Side-chain edits in a nanobody designed against an IPT/TIG domain-containing protein

The target was an IPT/TIG domain-containing protein from Rubrobacteraceae, or possibly one domain of it.

Target sequence: MSRRRRRRGPGSAKGRNRGGPRRRILITSASPTGEVKGPGTTIQAFVEAMDGSYLSRHDIDVYLDGQDMRFSYGRSSGRLTCSTGSLSSGTHTVEVEAYTEDDNGNSKTGRKRWTFMIKK

Starting nanobody sequence: ELQLVESGGGLVQAGGSLTVSCAASGDISIFKRMGWSRQAPGKERELVAEIYRNGDIYYADTVKGRFTISRDNAKNTLYLQMNSLKPEDTAMYYCAAREKGRGGFSITHWGQGTQVTVSG

Folding the sequences together gives this model.
């Protein structure tokens, strides 16, 4: 079982001469994305700065159907988890947002929205 | 600009109680979440407790059952009641408030901290 942060290796960024991608925060492996047998689920994703710097939960928000949600975040792993509790049947929308700044005050951002369906 | 000022720190014997307060210079009812983090010398800052606008509360496992977070929106003040204090609770305690910033991403405001020292 990996206990280490999963990041792109240093070499994957070296060949780029453009500044844009290094200011991104990637939100990957978002789940669930399909039907879920209720009553609730655990929302998961990896949230990682493309420049290899660490984030903290103070840089991240999770929304479920527009509502701010309590979540856990592993700084080293980049793993976000959010237990939903019981949900109504039907489609639910998750949004994860992240914002921080580097040492020079440049912003780093990321946002991902996806849906899943609860069937009871 | 929002300012957060912590107070109420001090020296207390193990097993004792202490309340720290965080006075905000503005309306705290608009924050998505507010909370307390702590940092002991040589350690990373860790989340202690957090309260969301809808009233949901999070506690770190190390303080659950001993600490109580609350807020008074009329006084624009956040509180942390700390009971059954242990020497390992010794740290600088910081107030934080998170709001949606200009441009659509959220930002966290930090106070300057108040020192809590638990002896014995």
């Amino acid at each position: 079982m990996s206990r280490r942060r999963r990041r792109r290796g240093p070499g994957s960024a070296k060949g780029r001469n453009r500044g844009g991608p290094r200011r991104r925060i990637l939100i990957t492996s978002a789940s669930p994305t399909g039907e879920v047998k209720g009553p609730g689920t655990t929302i998961q994703a990896f949230v990682e700065a493309m420049d290899g710097s660490y984030l903290s939960r103070h840089d991240i928000d999770v929304y479920l159907d527009g509502q701010d949600m309590r979540f856990s975040y592993g700084r080293s792993s980049g793993r976000l988890t959010c237990s939903t509790g019981s949900l109504s049947s039907g489609t639910h929308t998750v949004e994860v947002e992240a914002y921080t700044e580097d040492d020079n005050g440049n912003s780093k951002t990321g946002r991902k929205r996806w849906t899943f369906m609860i069937k009871k | 600009e929002l300012q957060l000022v912590e107070s109420g720190g001090g020296l207390v014997q193990a097993g004792g109680s202490l309340t720290v307060s965080c006075a905000a210079s503005g309306d705290i009812s608009i924050f998505k979440r507010m909370g307390w983090s702590r940092q002991a010398p040589g350690k990373e800052r860790e989340l202690v407790a957090e309260i969301y606008r809808n009233g949901d509360i999070y506690y770190a496992d190390t303080v659950k059952g001993r600490f109580t977070i609350s807020r008074d929106n009329a006084k624009n003040t956040l509180y942390l009641q700390m009971n059954s204090l242990k020497p390992e609770d010794t740290a600088m305690y910081y107030c934080a408030a998170r709001e949606k910033g200009r441009g659509g991403f959220s930002i966290t405001h930090w106070g300057q901290g108040t020192q809590v020292t638990v002896s014995g």

All structures and outcomes described here were computed from models of the binding interface, and none was measured.

The first variant was p.Gly104Ser/p.Ser106Ala/p.Thr108Ile, in the binder's CDR3. The Gly104 backbone had hydrogen-bonded to target Arg111, Ser106 to target Asp61, and Thr108 to the backbone of target His58. Predicted affinity declined from that of the starting design, which remained the incumbent, meaning the best design so far. The variant could not be placed reliably on the target, and no single edit could be blamed.

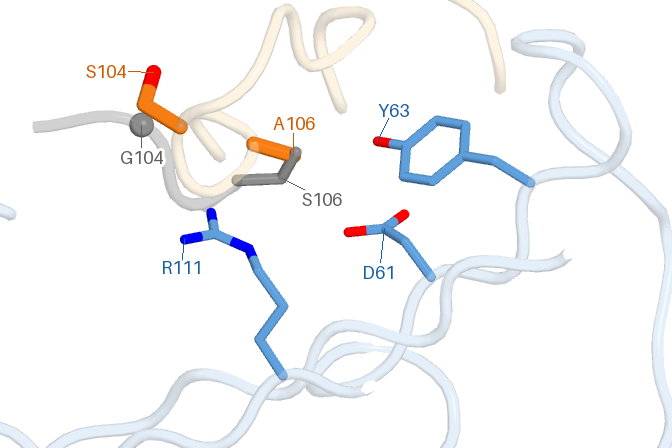
The p.Gly104Ser/p.Ser106Ala edits with target Asp61, Tyr63 and Arg111; old side chains are gray, new ones orange and target residues blue. Each close-up shows one of several predicted models, with close polar atoms joined by dashes; the description keeps to bonds found in a majority of the models.

In p.Arg98Lys/p.Thr108Ile, both original residues had hydrogen-bonded to the backbone of target His58. Binder Arg98 had also bonded to the backbone of target Asp59, lain against Asp59 and Asp61, and formed a salt bridge with the latter. The pair was predicted to benefit binding and was carried forward. Lys98 kept the salt bridge and bonded to the target backbone at His58 and Ile60, while Ile108 rested against His58. Binder Tyr58 gained contact with target Arg57, whereas binder Gly104 and Ile107 lost theirs with target Arg111 and Tyr99, respectively. Keeping the charge while adding nonpolar packing may have helped, although neither edit was tested alone.

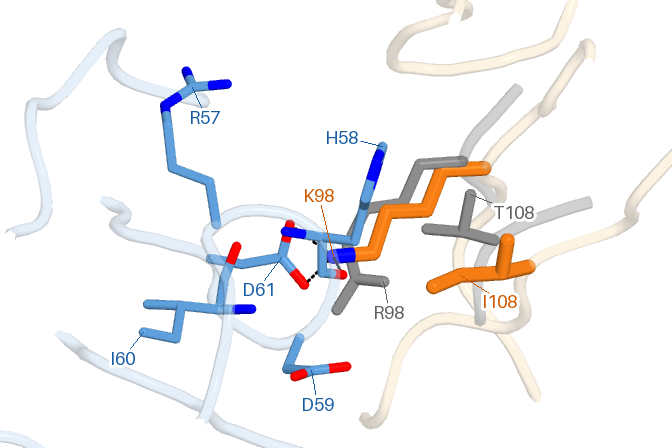
The p.Arg98Lys/p.Thr108Ile edits with target residues Arg57 to Asp61.

On its own, p.Ser106Ala removed the hydroxyl that had bonded to target Asp61. This variant was expected to bind more weakly than the incumbent and was set aside. Its position on the target was uncertain, but the result suggested that the hydrogen bond to the carboxylate was useful in this background.

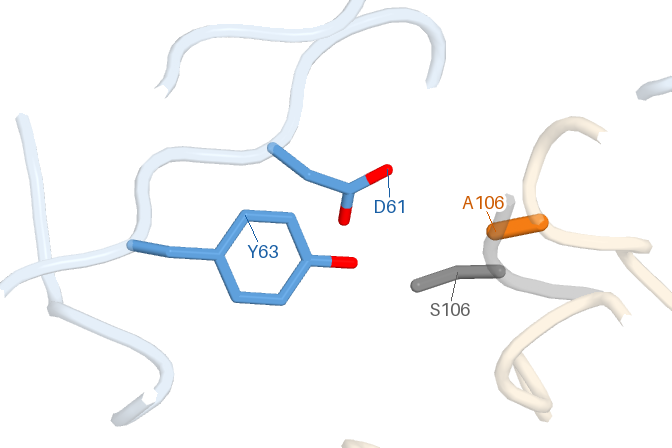
The p.Ser106Ala edit with target Asp61 and Tyr63.

Next came p.Lys32Arg/p.Tyr52Asp/p.Ser106Lys. Lys32, in CDR1, had formed salt bridges with target Asp61 and Asp68 and a hydrogen bond with Tyr63. Tyr52, in CDR2, had bonded to target Arg57 and lain along Asp68, Met69 and Arg70, while binder Ser106 had bonded to target Asp61. With these edits the nanobody became a far weaker predicted binder, with no dependable binding geometry. Lost aromatic packing at position 52 or crowding at position 106 could have contributed.

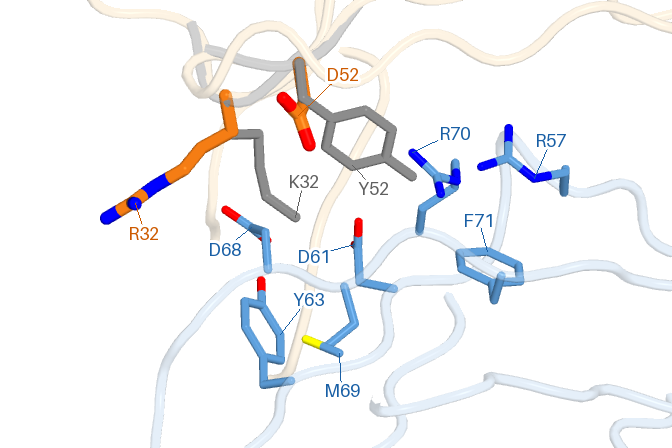
The p.Lys32Arg/p.Tyr52Asp edits overlaid on the incumbent's pose, with target Arg57, Asp61, Tyr63 and Asp68 to Phe71.

The p.Gly103Asp edit replaced a CDR3 glycine whose backbone had bonded to target Arg111. Computed affinity showed no real departure from the incumbent, which was retained. Asp103 only grazed that arginine, and binder Gly104 took over the backbone bond. The exchange may have left the interface about even, with no salt bridge gained from the new charge.

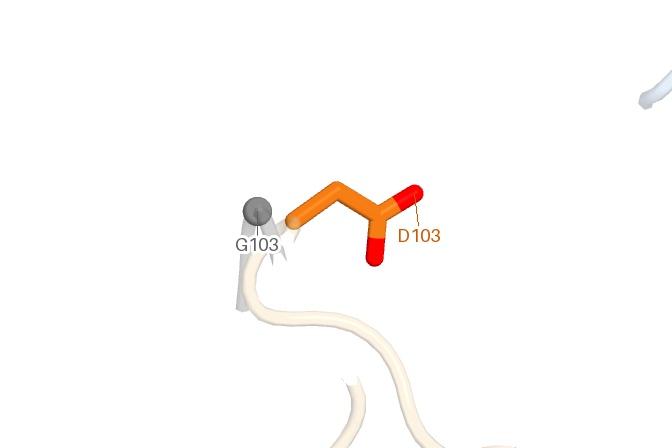
The p.Gly103Asp edit, with no target residue near enough to draw.

In p.Glu50Leu/p.Ser106His, the edits fell on Glu50 of CDR2, which had formed a salt bridge with target Arg57, and on the serine bonded to target Asp61. The combination was very harmful to modelled binding and gave no trustworthy complex. Leucine cannot pair with arginine's charge, and histidine may have been too bulky for the serine's site, but their effects could not be separated.

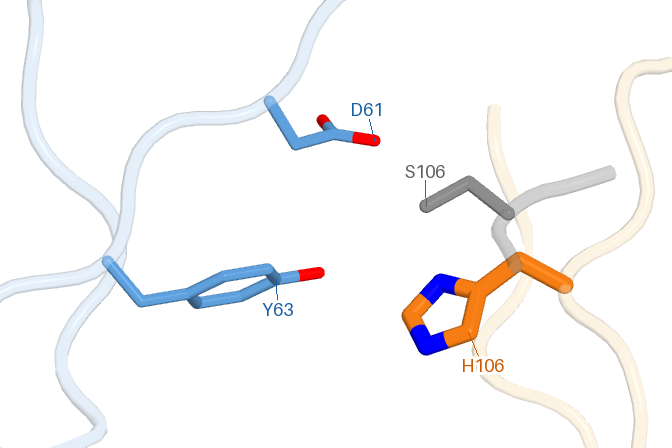
The p.Ser106His edit overlaid on the incumbent's pose, with target Asp61 and Tyr63.

The p.Arg33Val/p.Phe105Val variant altered CDR1 and CDR3. Arg33 had formed a salt bridge with target Asp61 and bonded to the backbones of Arg57 and Ile60, despite lying near the positive charge of Arg57. Binder Phe105 had covered target Glu97 to Tyr99 and Thr109 to Arg111. The variant was expected to bind far more weakly than the incumbent, and its contacts could not be assigned. Valine probably offered neither the polar reach of arginine nor the broad face of phenylalanine, though either loss might have dominated.

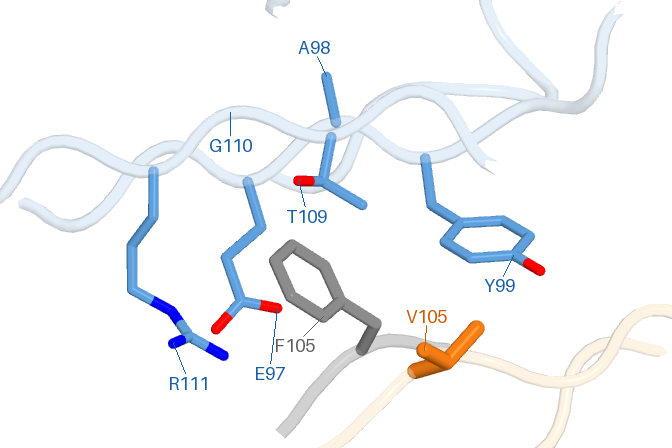
The p.Phe105Val edit overlaid on the incumbent's pose, with target Glu97 to Tyr99 and Thr109 to Arg111.

With p.Lys32Thr, a short, neutral side chain replaced the lysine that had paired with target Asp61 and Asp68 and both bonded to and leaned on Tyr63. The nanobody became a tighter predicted binder, and this variant became the incumbent. Thr32 sat against target Asp68, and binder Arg33, Asp56 and Lys100 gained packing with target Phe71, Arg70 and Tyr63, respectively. Binder Arg33 no longer lay close to the like charge of target Arg57, although binder Tyr52 lost contact with target Asp68. The smaller residue apparently let its neighbours settle in a way that outweighed the lost salt bridges.

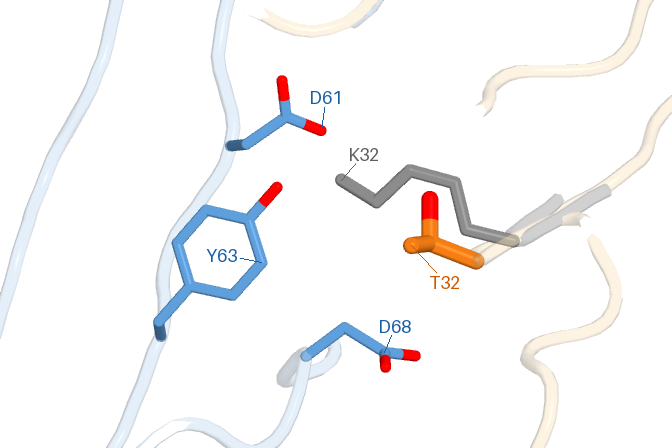
The p.Lys32Thr edit with target Asp61, Tyr63 and Asp68.

The following variant was p.Arg53Asn/p.Phe105Thr/p.Ser106Asn. Arg53 had only brushed target Asp68, Phe105 had spanned the target strands around Tyr99 and Thr109, and Ser106 had by now bonded to both target Asp61 and Tyr63. Predicted affinity fell steeply from that of the incumbent, and no reliable arrangement emerged. Removal of the aromatic ring and enlargement of residue 106 were both plausible causes.

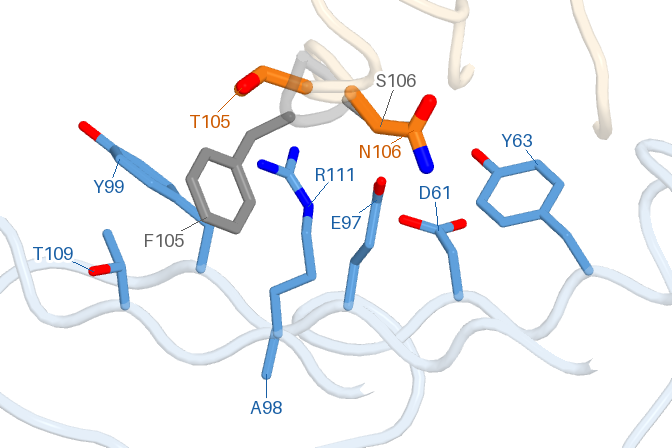
The p.Phe105Thr/p.Ser106Asn edits overlaid on the incumbent's pose, with target residues including Asp61, Tyr63, Tyr99 and Arg111.

The single edit p.Ser106Met replaced the same serine, with its hydrogen bonds to target Asp61 and Tyr63. It was predicted to be severely harmful to binding, and the complex could not be modelled with confidence. Like alanine, methionine lacks the hydroxyl, so its larger penalty suggested an added cost of bulk, although the two were tested in different backgrounds.

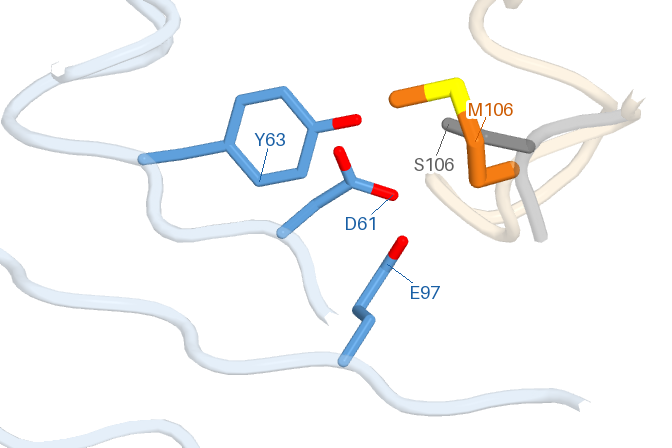
The p.Ser106Met edit with target Asp61, Tyr63 and Glu97.

In p.Gly101Arg/p.Gly104Ser, two CDR3 glycines acquired side chains. Gly101 had made no persistent contact, whereas the Gly104 backbone had bonded to target Arg111. The variant was expected to bind more tightly than the incumbent and replaced it. Arg101 found no lasting partner, and Ser104 merely skimmed target Glu97 and Arg111, so the contacts did not explain the gain. Reduced loop flexibility was one possibility.

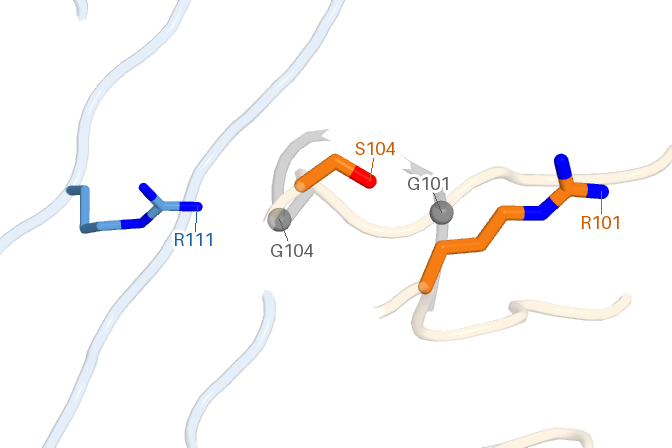
The p.Gly101Arg/p.Gly104Ser edits with target Arg111.

The p.Tyr58Ala/p.Phe105Leu variant replaced two aromatic residues. Tyr58 had been in marginal contact with target Arg57, and Phe105 had lain across target Glu97 to Tyr99 and Thr109 to Arg111. Once edited, the nanobody became a weaker predicted binder. Ala58 scarcely reached target Arg70, while Leu105 kept target Glu97, Tyr99 and Thr109 but lost Ala98, Gly110 and Arg111. This smaller footprint was a likely cause, though the tyrosine edit may have contributed.

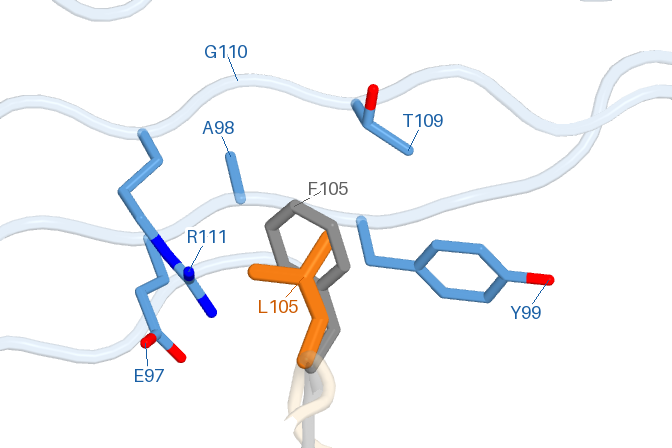
The p.Phe105Leu edit with target Glu97 to Tyr99 and Thr109 to Arg111.

The p.Gly103Asp edit was then tried in the altered loop, where Gly103 had no stable contact with the target. Predicted affinity was essentially unchanged, and the incumbent stayed. Asp103 likewise engaged nothing consistently, which probably explained why its charge mattered so little.

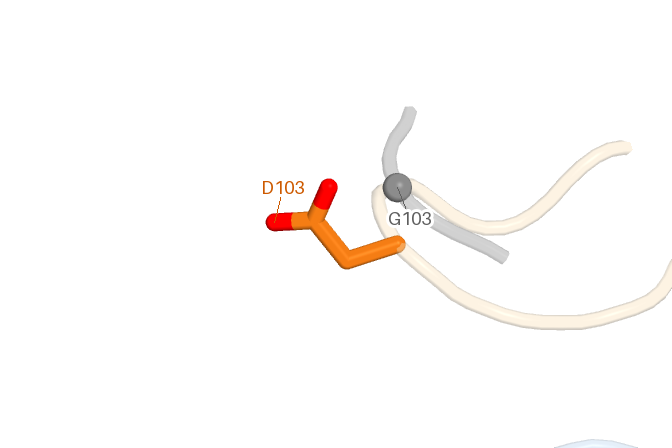
The p.Gly103Asp edit, with no target residue within drawing distance.

All three CDRs changed in p.Arg33Tyr/p.Tyr52Glu/p.Ser106Arg. Arg33 had engaged target Asp61, Phe71 and the backbones of Arg57 and Ile60; binder Tyr52 had contacted target Arg57, Met69 and Arg70; and binder Ser106 had bonded to target Asp61 and Tyr63. The edits were highly detrimental to computed binding and left the nanobody's placement unresolved. A lost salt bridge, lost packing at position 52 and a long side chain at position 106 could each have played a part.

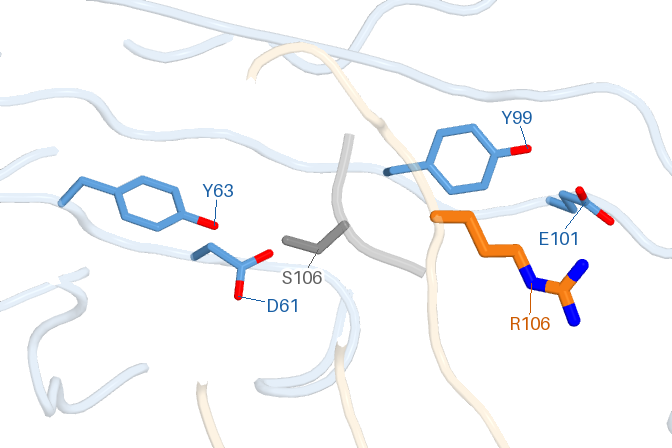
The p.Ser106Arg edit overlaid on the incumbent's pose, with target Asp61, Tyr63, Tyr99 and Glu101.

Of the residues replaced in p.Arg102Gly/p.Ser106Ala/p.Ile107Thr, only Ser106 had held the target steadily, through hydrogen bonds to its Asp61 and Tyr63. The variant was expected to bind more tightly than the incumbent, and all three edits were kept. Ala106 lightly touched target Asp61, Tyr63 and Glu97, and the backbone of binder Gly103 regained its bond to target Arg111. Because alanine alone had been unfavorable earlier, the accompanying or intervening edits presumably compensated for the missing hydroxyl, perhaps by reshaping the loop.

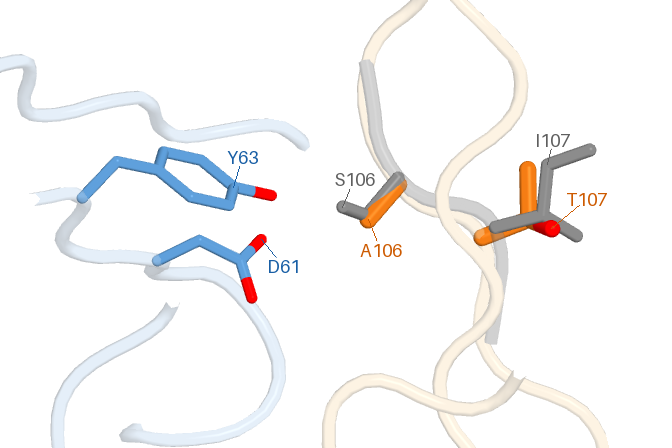
The p.Ser106Ala/p.Ile107Thr edits with target Asp61 and Tyr63.

In this background, p.Gly103Asp again replaced a glycine whose backbone had bonded to target Arg111. The nanobody became neither a tighter nor a weaker predicted binder, and the edit was not kept. Asp103 preserved the bond, consistent with a main-chain interaction that gained little from the side chain.

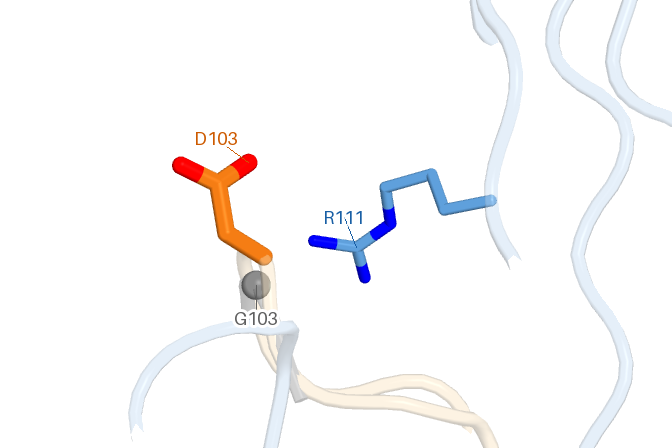
The p.Gly103Asp edit with target Arg111.

The best design overall carried p.Lys32Thr/p.Arg98Lys/p.Gly101Arg/p.Arg102Gly/p.Gly104Ser/p.Ser106Ala/p.Ile107Thr/p.Thr108Ile. Its predicted binding was far better than that of the starting nanobody, although its interface was modelled with only moderate confidence.

Final nanobody sequence: ELQLVESGGGLVQAGGSLTVSCAASGDISIFTRMGWSRQAPGKERELVAEIYRNGDIYYADTVKGRFTISRDNAKNTLYLQMNSLKPEDTAMYYCAAKEKRGGSFATIHWGQGTQVTVSG

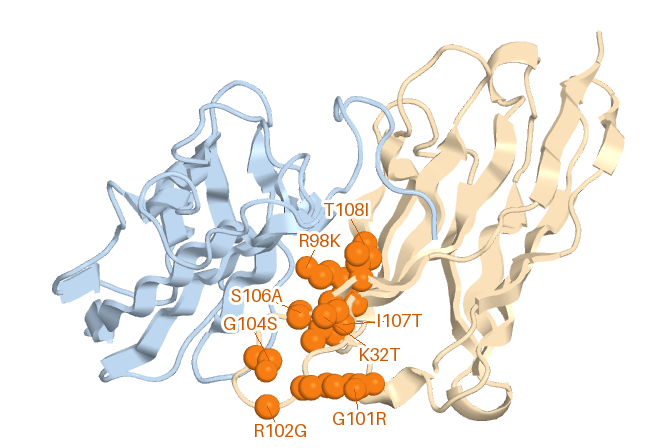
The whole final complex, with the target pale blue, the binder pale orange and side chains that differ from the start as orange spheres.

Taken together, the predictions favored a binder that met target Asp61 with positive side chains at positions 33 and 98, and target Arg57 with an acid at position 50 and a tyrosine at position 52. They also favored phenylalanine at position 105 across the target strands bearing Tyr99 and Thr109. Support for positions 33, 50, 52 and 105 came from contacts and combined edits, so their individual weights remained uncertain. Around this core, binder Ile108 and Trp110 lay against target His58, and binder Arg53 and Lys100 formed salt bridges with target Asp68 and Glu97, respectively.

Elsewhere the predictions favored small residues: threonine over lysine at binder position 32, and serine or, in a suitable background, alanine at position 106. Aspartate at position 103 offered no predicted advantage. The changes to avoid, on these models, were enlarging residue 106, shrinking Phe105, and stripping away the binder's partners for target Arg57 and Asp61.